The starting design is an 81-residue minibinder against a thioesterase domain-containing protein from Betaproteobacteria.

Target sequence: MNAMRLAQTLASNPFFQFAKLGTVNKNSEEHLRLGFDSFLKNHIGTLHAGALFTVAQADAHSNLVHALEQHNPGWKVATYTSQIFYERPAKGPVWVNTTAPTLDWEKRVAHTVSTLNSETDEPVAELHIEFRLTQGEL

Starting binder: MKKYYTIKAYFNGEEITIIAEEDEDGTVTYTYEKGDLTVTMTADKDGNVLSHSLSGLDIDDEDYIYDRDWFELFEDLLLKQ

Here is the predicted structure of the unmutated complex.
């Protein structure tokens, strides 16, 4: 299940192939991993904030879409508002963990929290997204 | 007292205007708005990026390069300042 979701995420955007996005196992689970190639680095020698955001957003979006497909068929994501906070410079590869989505059906929104972590499992950034949900065509 | 100024930048073949708001401690927030889209970046006085935000994006739009290009543009502003 997780492996299928990750494979779909990796195939979904040409940027992920360009960025050589991969996976890593942490705690017996597969997670998206962003490597430390020179084209992904800013002028200070750390990973670009935009690359960090893009990988974390993709993981968050795919987690929500997967949950909706399994538990709430006919609902889809329409728009989102996001904010990412950077706690430490990314001086090496990072891997992503996204919590199970929280659904608020009164407001028709979903919330996710994603953490980007260093190779030594130190937090690098934290992404918060609010997704607006809408009914798709049945 | 907050300071406000504008920055002209070039993005995807177009000149755009970015609003900068500098706080008393030297933290700067850069904002670009077009229609429903709002893109921000906040950096401290030393040029460290503290946060980004995006609002108004249609997630069915598969152009993730758009999101990355905005953050790269905003980070490059720090290099020129």
């Amino acid at each position: 299940m997780n492996a299928m979701r990750l494979a779909q995420t990796l195939a979904s955007n040409p940027f992920f192939q360009f960025a050589k996005l991969g996976t890593v196992n942490k705690n017996s689970e597969e997670h998206l991993r962003l490597g430390f190639d020179s084209f992904l680095k800013n002028h200070i020698g750390t990973l670009h904030a935009g690359a960090l955001f893009t990988v974390a957003q993709a993981d968050a979006h795919s987690n929500l879409v997967h949950a909706l497909e399994q538990h709430n068929p006919g609902w889809k994501v329409a728009t989102y508002t996001s904010q990412i906070f950077y706690e430490r410079p990314a001086k090496g590869p990072v891997w992503v963990n996204t919590t199970a989505p929280t659904l608020d059906w009164e407001k028709r929104v979903a919330h996710t929290v994603s953490t980007l972590n260093s190779e030594t499992d130190e937090p690098v950034a934290e992404l918060h997204i609010e997704f607006r949900l809408t009914q798709g065509e049945l | 007292m907050k300071k406000y100024y504008t920055i002209k930048a070039y993005f995807n073949g177009e000149e755009i205007t970015i609003i900068a708001e500098e706080d008393e401690d030297g933290t700067v927030t850069y904002t670009y708005e077009k229609g429903d889209l709002t893109v921000t970046m906040t950096a401290d006085k030393d040029g460290n990026v503290l946060s980004h935000s995006l609002s108004g994006l249609d997630i069915d739009d598969e152009d993730y390069i758009y999101d990355r290009d905005w953050f790269e543009l905003f980070e490059d502003l720090l290099l020129k300042q």

The structures here are modeled, and every effect on binding is a prediction drawn from them, not a measurement.

The binder's fifth strand runs along a target strand, with binder L50, H52 and L54 making backbone hydrogen bonds to target Y86, I84 and S82. In the following loop, binder I59 nestles against target H61, V77, Y80 and F131. The binder's first helix lies across target G50 and F53 and reaches H48 and H43. Each mutant is built on the best design so far, called the template, and compared with it.

Mutant 1 changes T to P at position 6 and E to Q at position 75. The model estimates that binding is about unchanged. Position 6, in the first strand, has no steady target contact either way. On the helix, Q75 rests against target H48 but lacks the hydrogen bonds E75 makes to H48 and the A49 backbone. The contacts do not explain why this costs so little. The starting design remains the template.

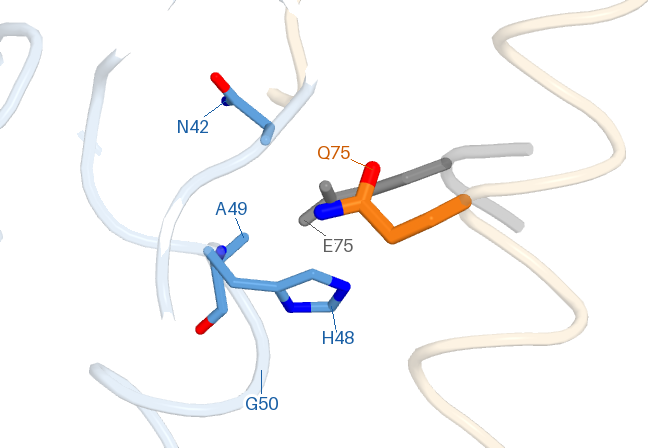
E to Q at position 75 near target N42, H48 and A49, with the old side chain gray, the new one orange and target residues blue. Dashes in these pictures mark polar contacts in a single prediction; a bond that most other predictions lack is treated as absent in the text.

Mutant 2 changes F to K at position 71 and E to Y at position 72. As a result, predicted affinity rises sharply. Both sit on the helix. Binder K71 keeps the contact with target F53 and trades G50 for T54. Where E72 only grazes target H48, Y72 lies against H48, G50 and A51, the last two plausibly small enough to let a flat ring settle close. This mutant alone cannot divide the credit. It becomes the template.

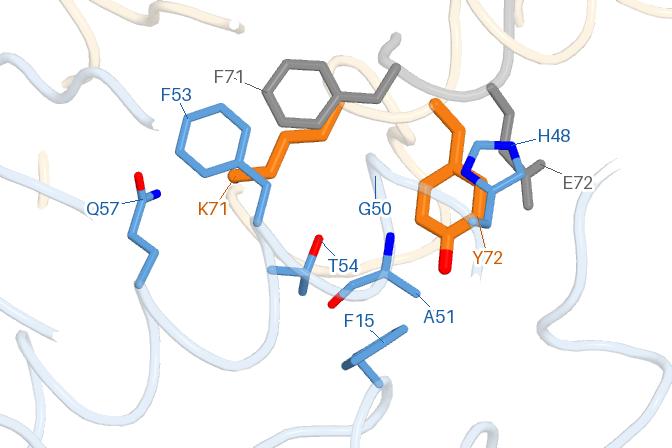
F to K at position 71 and E to Y at position 72, with target H48, G50, A51, F53 and T54.

Mutant 3 changes L to I at position 54, which seems inconsequential for predicted binding. Either strand residue touches target F53 and pairs with the S82 backbone, so one aliphatic side chain apparently stands in for another of the same size. The template keeps L54.

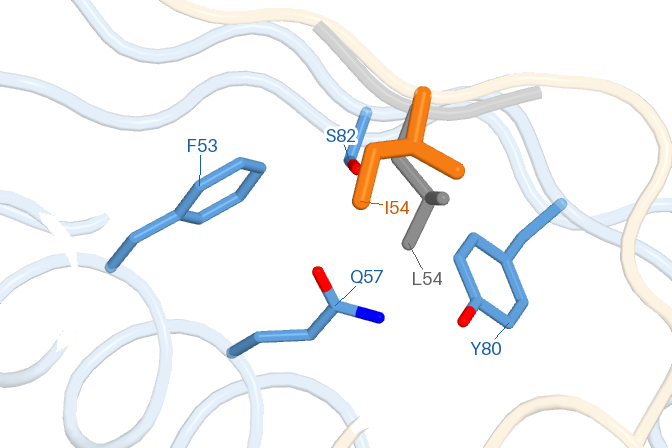
L to I at position 54, with target F53, Y80 and S82.

Mutant 4, H to Q at position 52 — predicted effect: strongly favorable for binding. Like histidine, this strand glutamine touches target F53 and Y86 and hydrogen-bonds to Y86 and the I84 backbone, though it no longer packs against I84. Farther along, binder L57 gains a backbone hydrogen bond to target T79, and binder I59 reaches target F131. A flexible amide may let the strand seat better, but the local contacts hardly account for so large a gain. Q52 is carried forward.

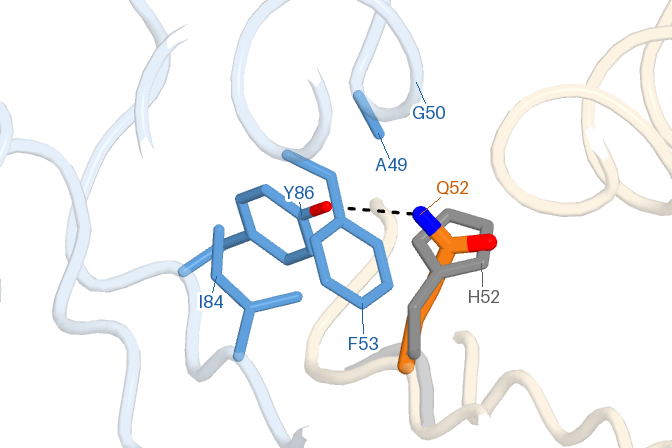
H to Q at position 52, with target F53, I84 and Y86.

Mutant 5 changes L to Y at position 50 and Y to W at position 66. The model estimates that the pair diminishes binding. Strand position 50 keeps its backbone bond to target Y86, while helix position 66, previously without a steady partner, now meets target N13. No contact is lost, so the reason for the decline is unclear. Neither substitution is kept.

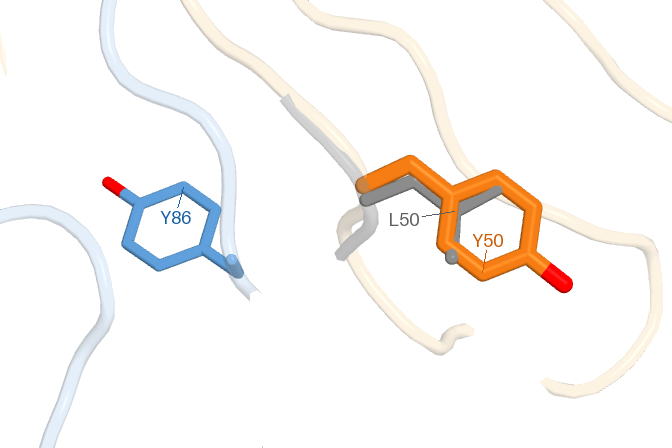
L to Y at position 50, beside target Y86.

Mutant 6 changes L to T at position 54 and D to V at position 58. As a result, predicted affinity falls. The shorter T54 still touches target F53 but misses Y80. In the loop, D58 only brushes target A78 and T79, whereas V58 presses on V77, A78 and Y80 and bonds to the A78 backbone. Binder I59 loses its own hold on target V77 and A78, so part of the apparent gain is just a transfer between neighbors. The template stands.

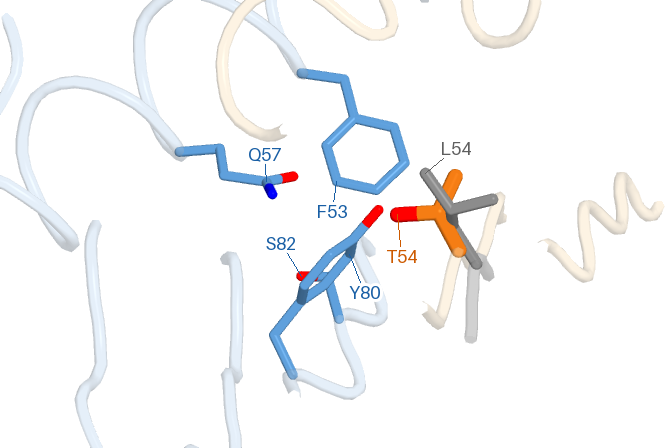
L to T at position 54, with target F53, Y80 and S82.

Mutant 7 changes L to Y at position 50 and Y to L at position 72. Placed in the template, the pair seems very unfavorable to predicted binding. Position 50 again keeps its backbone bond to target Y86. Binder L72 holds target H48 and G50 but exchanges A51 for F15. Loss of the ring is a plausible cause, although Y50 may contribute. Both are dropped.

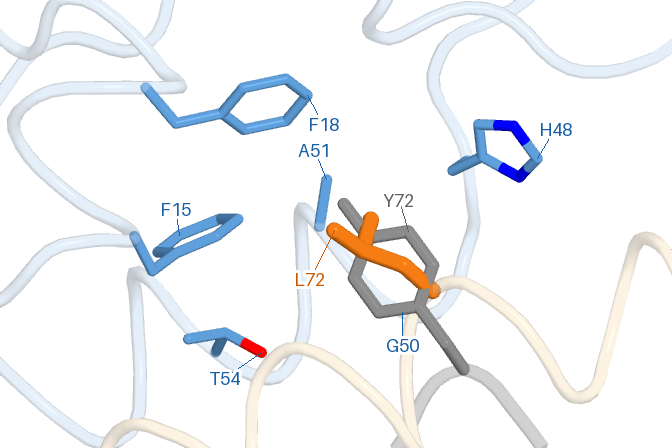
Y to L at position 72, with target F15, H48, G50 and A51.

Mutant 8, S to E at position 55 and Y to W at position 64 — predicted effect: unfavorable for binding. Strand position 55 touches target T81 as before. On the helix, the template's Y64 leans on target H61, while W64 only skims N13 and A58. The binder strand also loses contacts with target T79 and Y80. The larger ring may fit poorly, but its effect cannot be separated from that of the added charge. The template is unchanged.

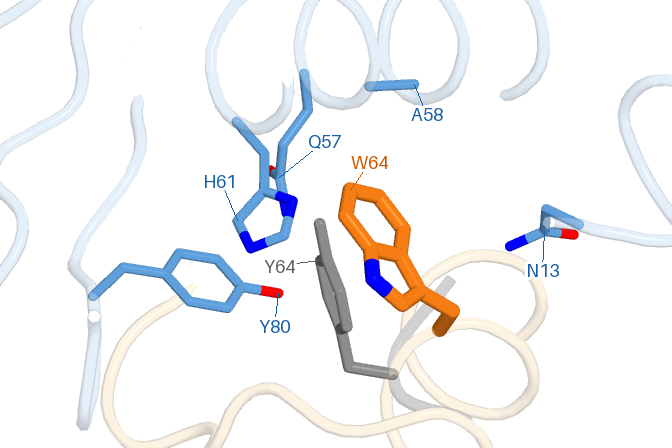
Y to W at position 64, with target N13, A58 and H61.

Mutant 9 changes K to Q at position 71 and L to H at position 79. The model estimates weaker binding. Binder K71 spans target F53, T54 and Q57, whereas Q71 touches G50 and F53. Farther along the helix, L79 has a backbone hydrogen bond to target H43, and H79 both hydrogen-bonds to that residue and packs against it. The shorter reach at position 71 looks the likelier cost. Neither is adopted.

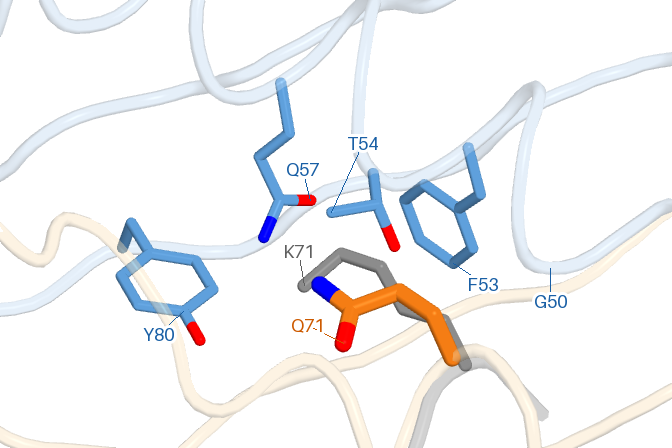
K to Q at position 71, with target G50, F53, T54 and Q57.

Mutant 10 changes Y to E at position 72, restoring the starting residue. As a result, much predicted affinity is lost. The glutamate touches target F15 and leaves H48, G50 and A51, and binder K71 slips off target Q57. This single substitution shows that Y72 matters in its own right, probably because a ring covers the patch better than a carboxylate that prefers water. Y72 stays.

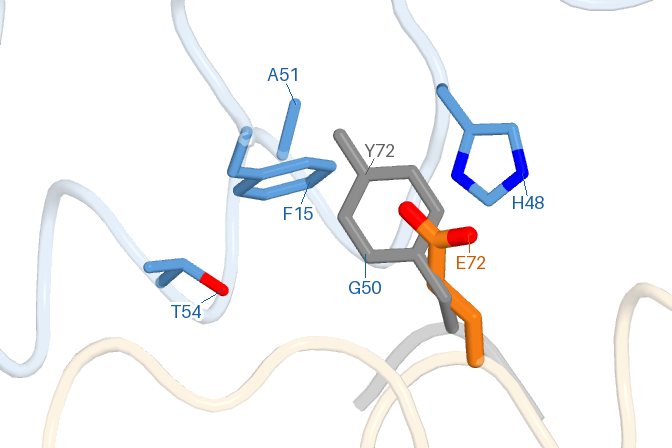
Y to E at position 72, with target F15, H48, G50 and A51.

Mutant 11 changes K to H at position 71, which seems highly unfavorable to modeled binding. Histidine retains target F53 but not T54 or Q57. Binder E75 also shifts from target N42 toward A49 and G50. A compact ring apparently cannot follow the target helix as lysine's long, flexible chain does. K71 stays.

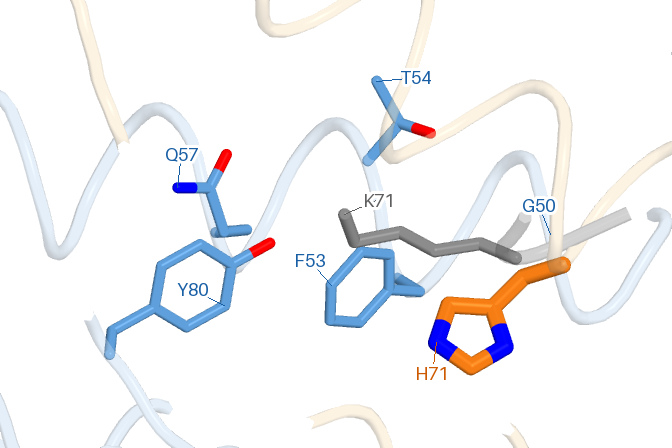
K to H at position 71, with target F53, T54 and Q57.

Mutant 12, V to R at position 49 and L to E at position 54 — predicted effect: strongly unfavorable for binding. Loop position 49 keeps its contacts with target A49 and Y86. Binder E54 remains against target F53 and Y80 and even adds a hydrogen bond to Y80, but bonds elsewhere to target Y86, T79 and N42 disappear. Placing a charge against two aromatic rings may cost more than one bond repays, though R49 could share the blame. Both are discarded.

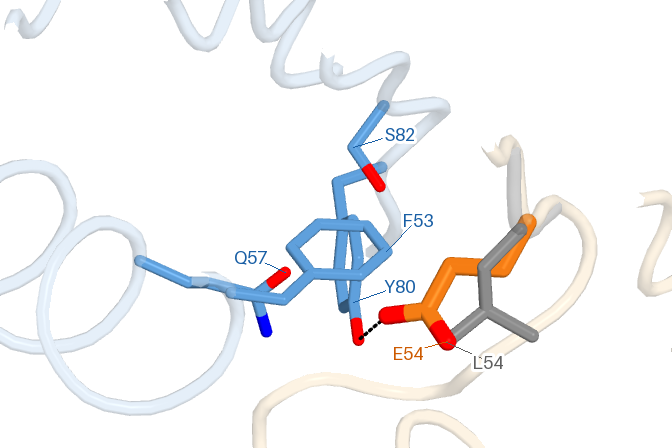
L to E at position 54, with target F53, Y80 and S82.

Mutant 13 changes R to M at position 68 and D to K at position 69. The model estimates that the pair boosts binding. In the template, helix residue R68 has no steady partner, whereas M68 settles against target F15 and T54. Binder D69 grazes target F15, and K69 makes no lasting contact. Methionine's pliable nonpolar chain suits a phenyl ring and a threonine methyl group, making it the likelier contributor, although neither substitution is tested alone. This mutant becomes the template.

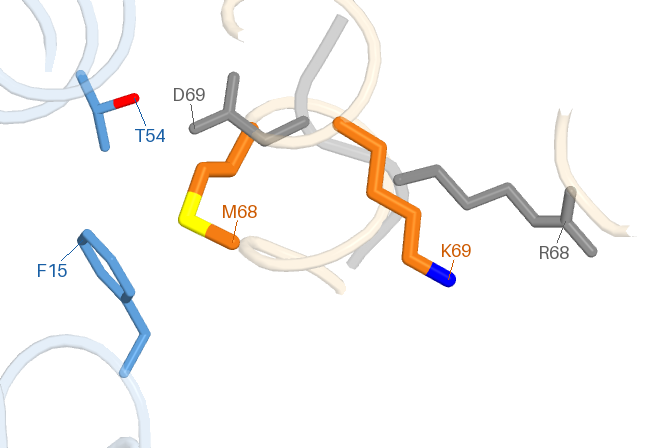
R to M at position 68 and D to K at position 69, with target F15 and T54 and the old binder laid onto the new pose.

Mutant 14 changes L to Y at position 54 and Y to S at position 72. As a result, predicted affinity drops steeply. Binder Y54 keeps leucine's target partners F53, Y80 and S82. The small S72 loses target H48 and scarcely reaches G50 and A51, consistent with the other losses on removing that ring. Binder L57 and I59 also shed contacts, so the bulkier Y54 may play a part. The template holds.

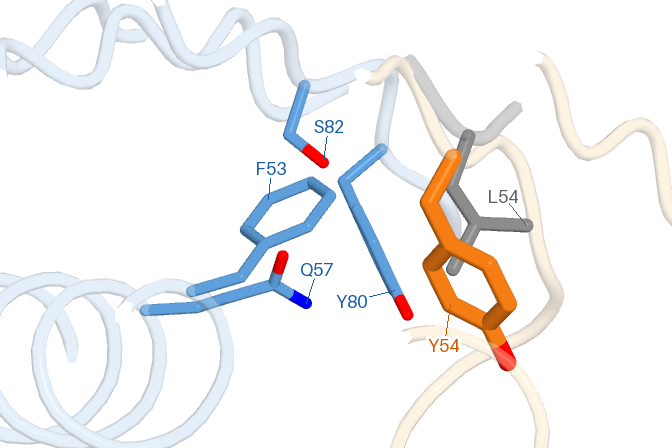
L to Y at position 54, with target F53, Y80 and S82.

Mutant 15 changes K to F at position 71. This return to the starting residue seems very unfavorable to predicted binding. Like histidine, phenylalanine touches target F53 while giving up T54 and Q57, and binder Q52 also loses target F53. Lysine therefore matters on its own too, perhaps because it combines a nonpolar stem for the target's F53 with a charged tip suited to the polar residues nearby. K71 is retained.

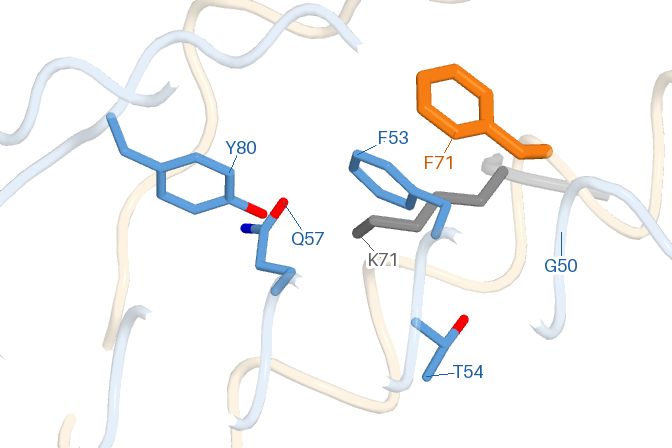
K to F at position 71, with target F53, T54 and Q57.

Mutant 16, G to H at position 56 — predicted effect: unfavorable for binding. The strand glycine only brushes target T79 and Y80, while histidine lies against Y80 and pairs with its backbone. In exchange, binder L57 loses target T79 and Y80, and binder I59 loses its backbone bond to target A78. Glycine's flexibility may be what lets those neighbors sit properly. G56 stays.

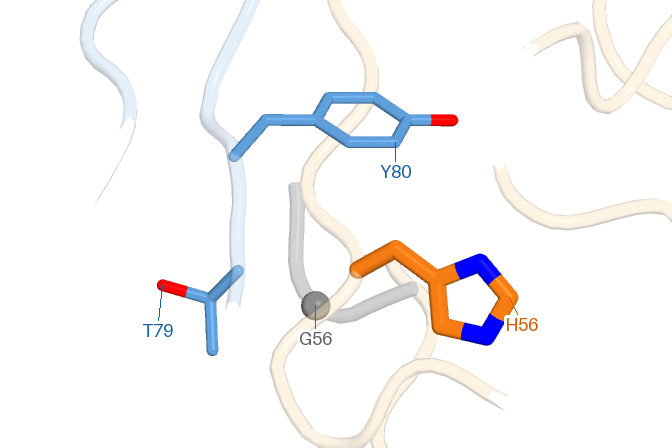
G to H at position 56, with target T79 and Y80.

The best design is mutant 13, which has a confidently modeled interface and is predicted to bind far better than the start. It carries H to Q at position 52, R to M at 68, D to K at 69, F to K at 71 and E to Y at 72.

Final binder: MKKYYTIKAYFNGEEITIIAEEDEDGTVTYTYEKGDLTVTMTADKDGNVLSQSLSGLDIDDEDYIYDMKWKYLFEDLLLKQ

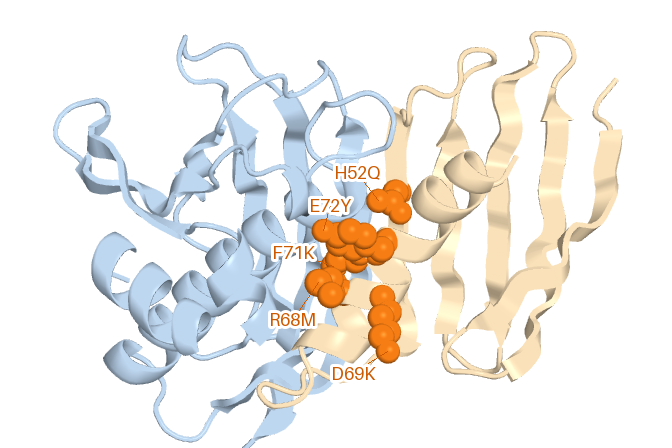
The whole final complex, with the target pale blue, the binder pale orange and side chains that differ from the start as orange spheres.

For this target, the predictions favor a binder strand whose positions 50, 52 and 54 pair with the backbone of target Y86, I84 and S82. They prefer glutamine to histidine at 52 and accept leucine or isoleucine at 54, against target F53. Glycine is preferred to histidine at 56, leaving binder L57 and I59 seated around target A78 to Y80.

On the binder helix, the clearest preferences are a long, flexible lysine at 71 across target F53, T54 and Q57, and a tyrosine ring at 72 over target H48, G50 and A51. Methionine at 68, against target F15 and T54, is favored in combination with lysine at 69. The predictions argue against rings at 71 and against removing the ring at 72. Less firmly, since the evidence comes from paired substitutions, they disfavor polar, charged or bulky residues at 54, tyrosine at 50 and tryptophan at 64 or 66.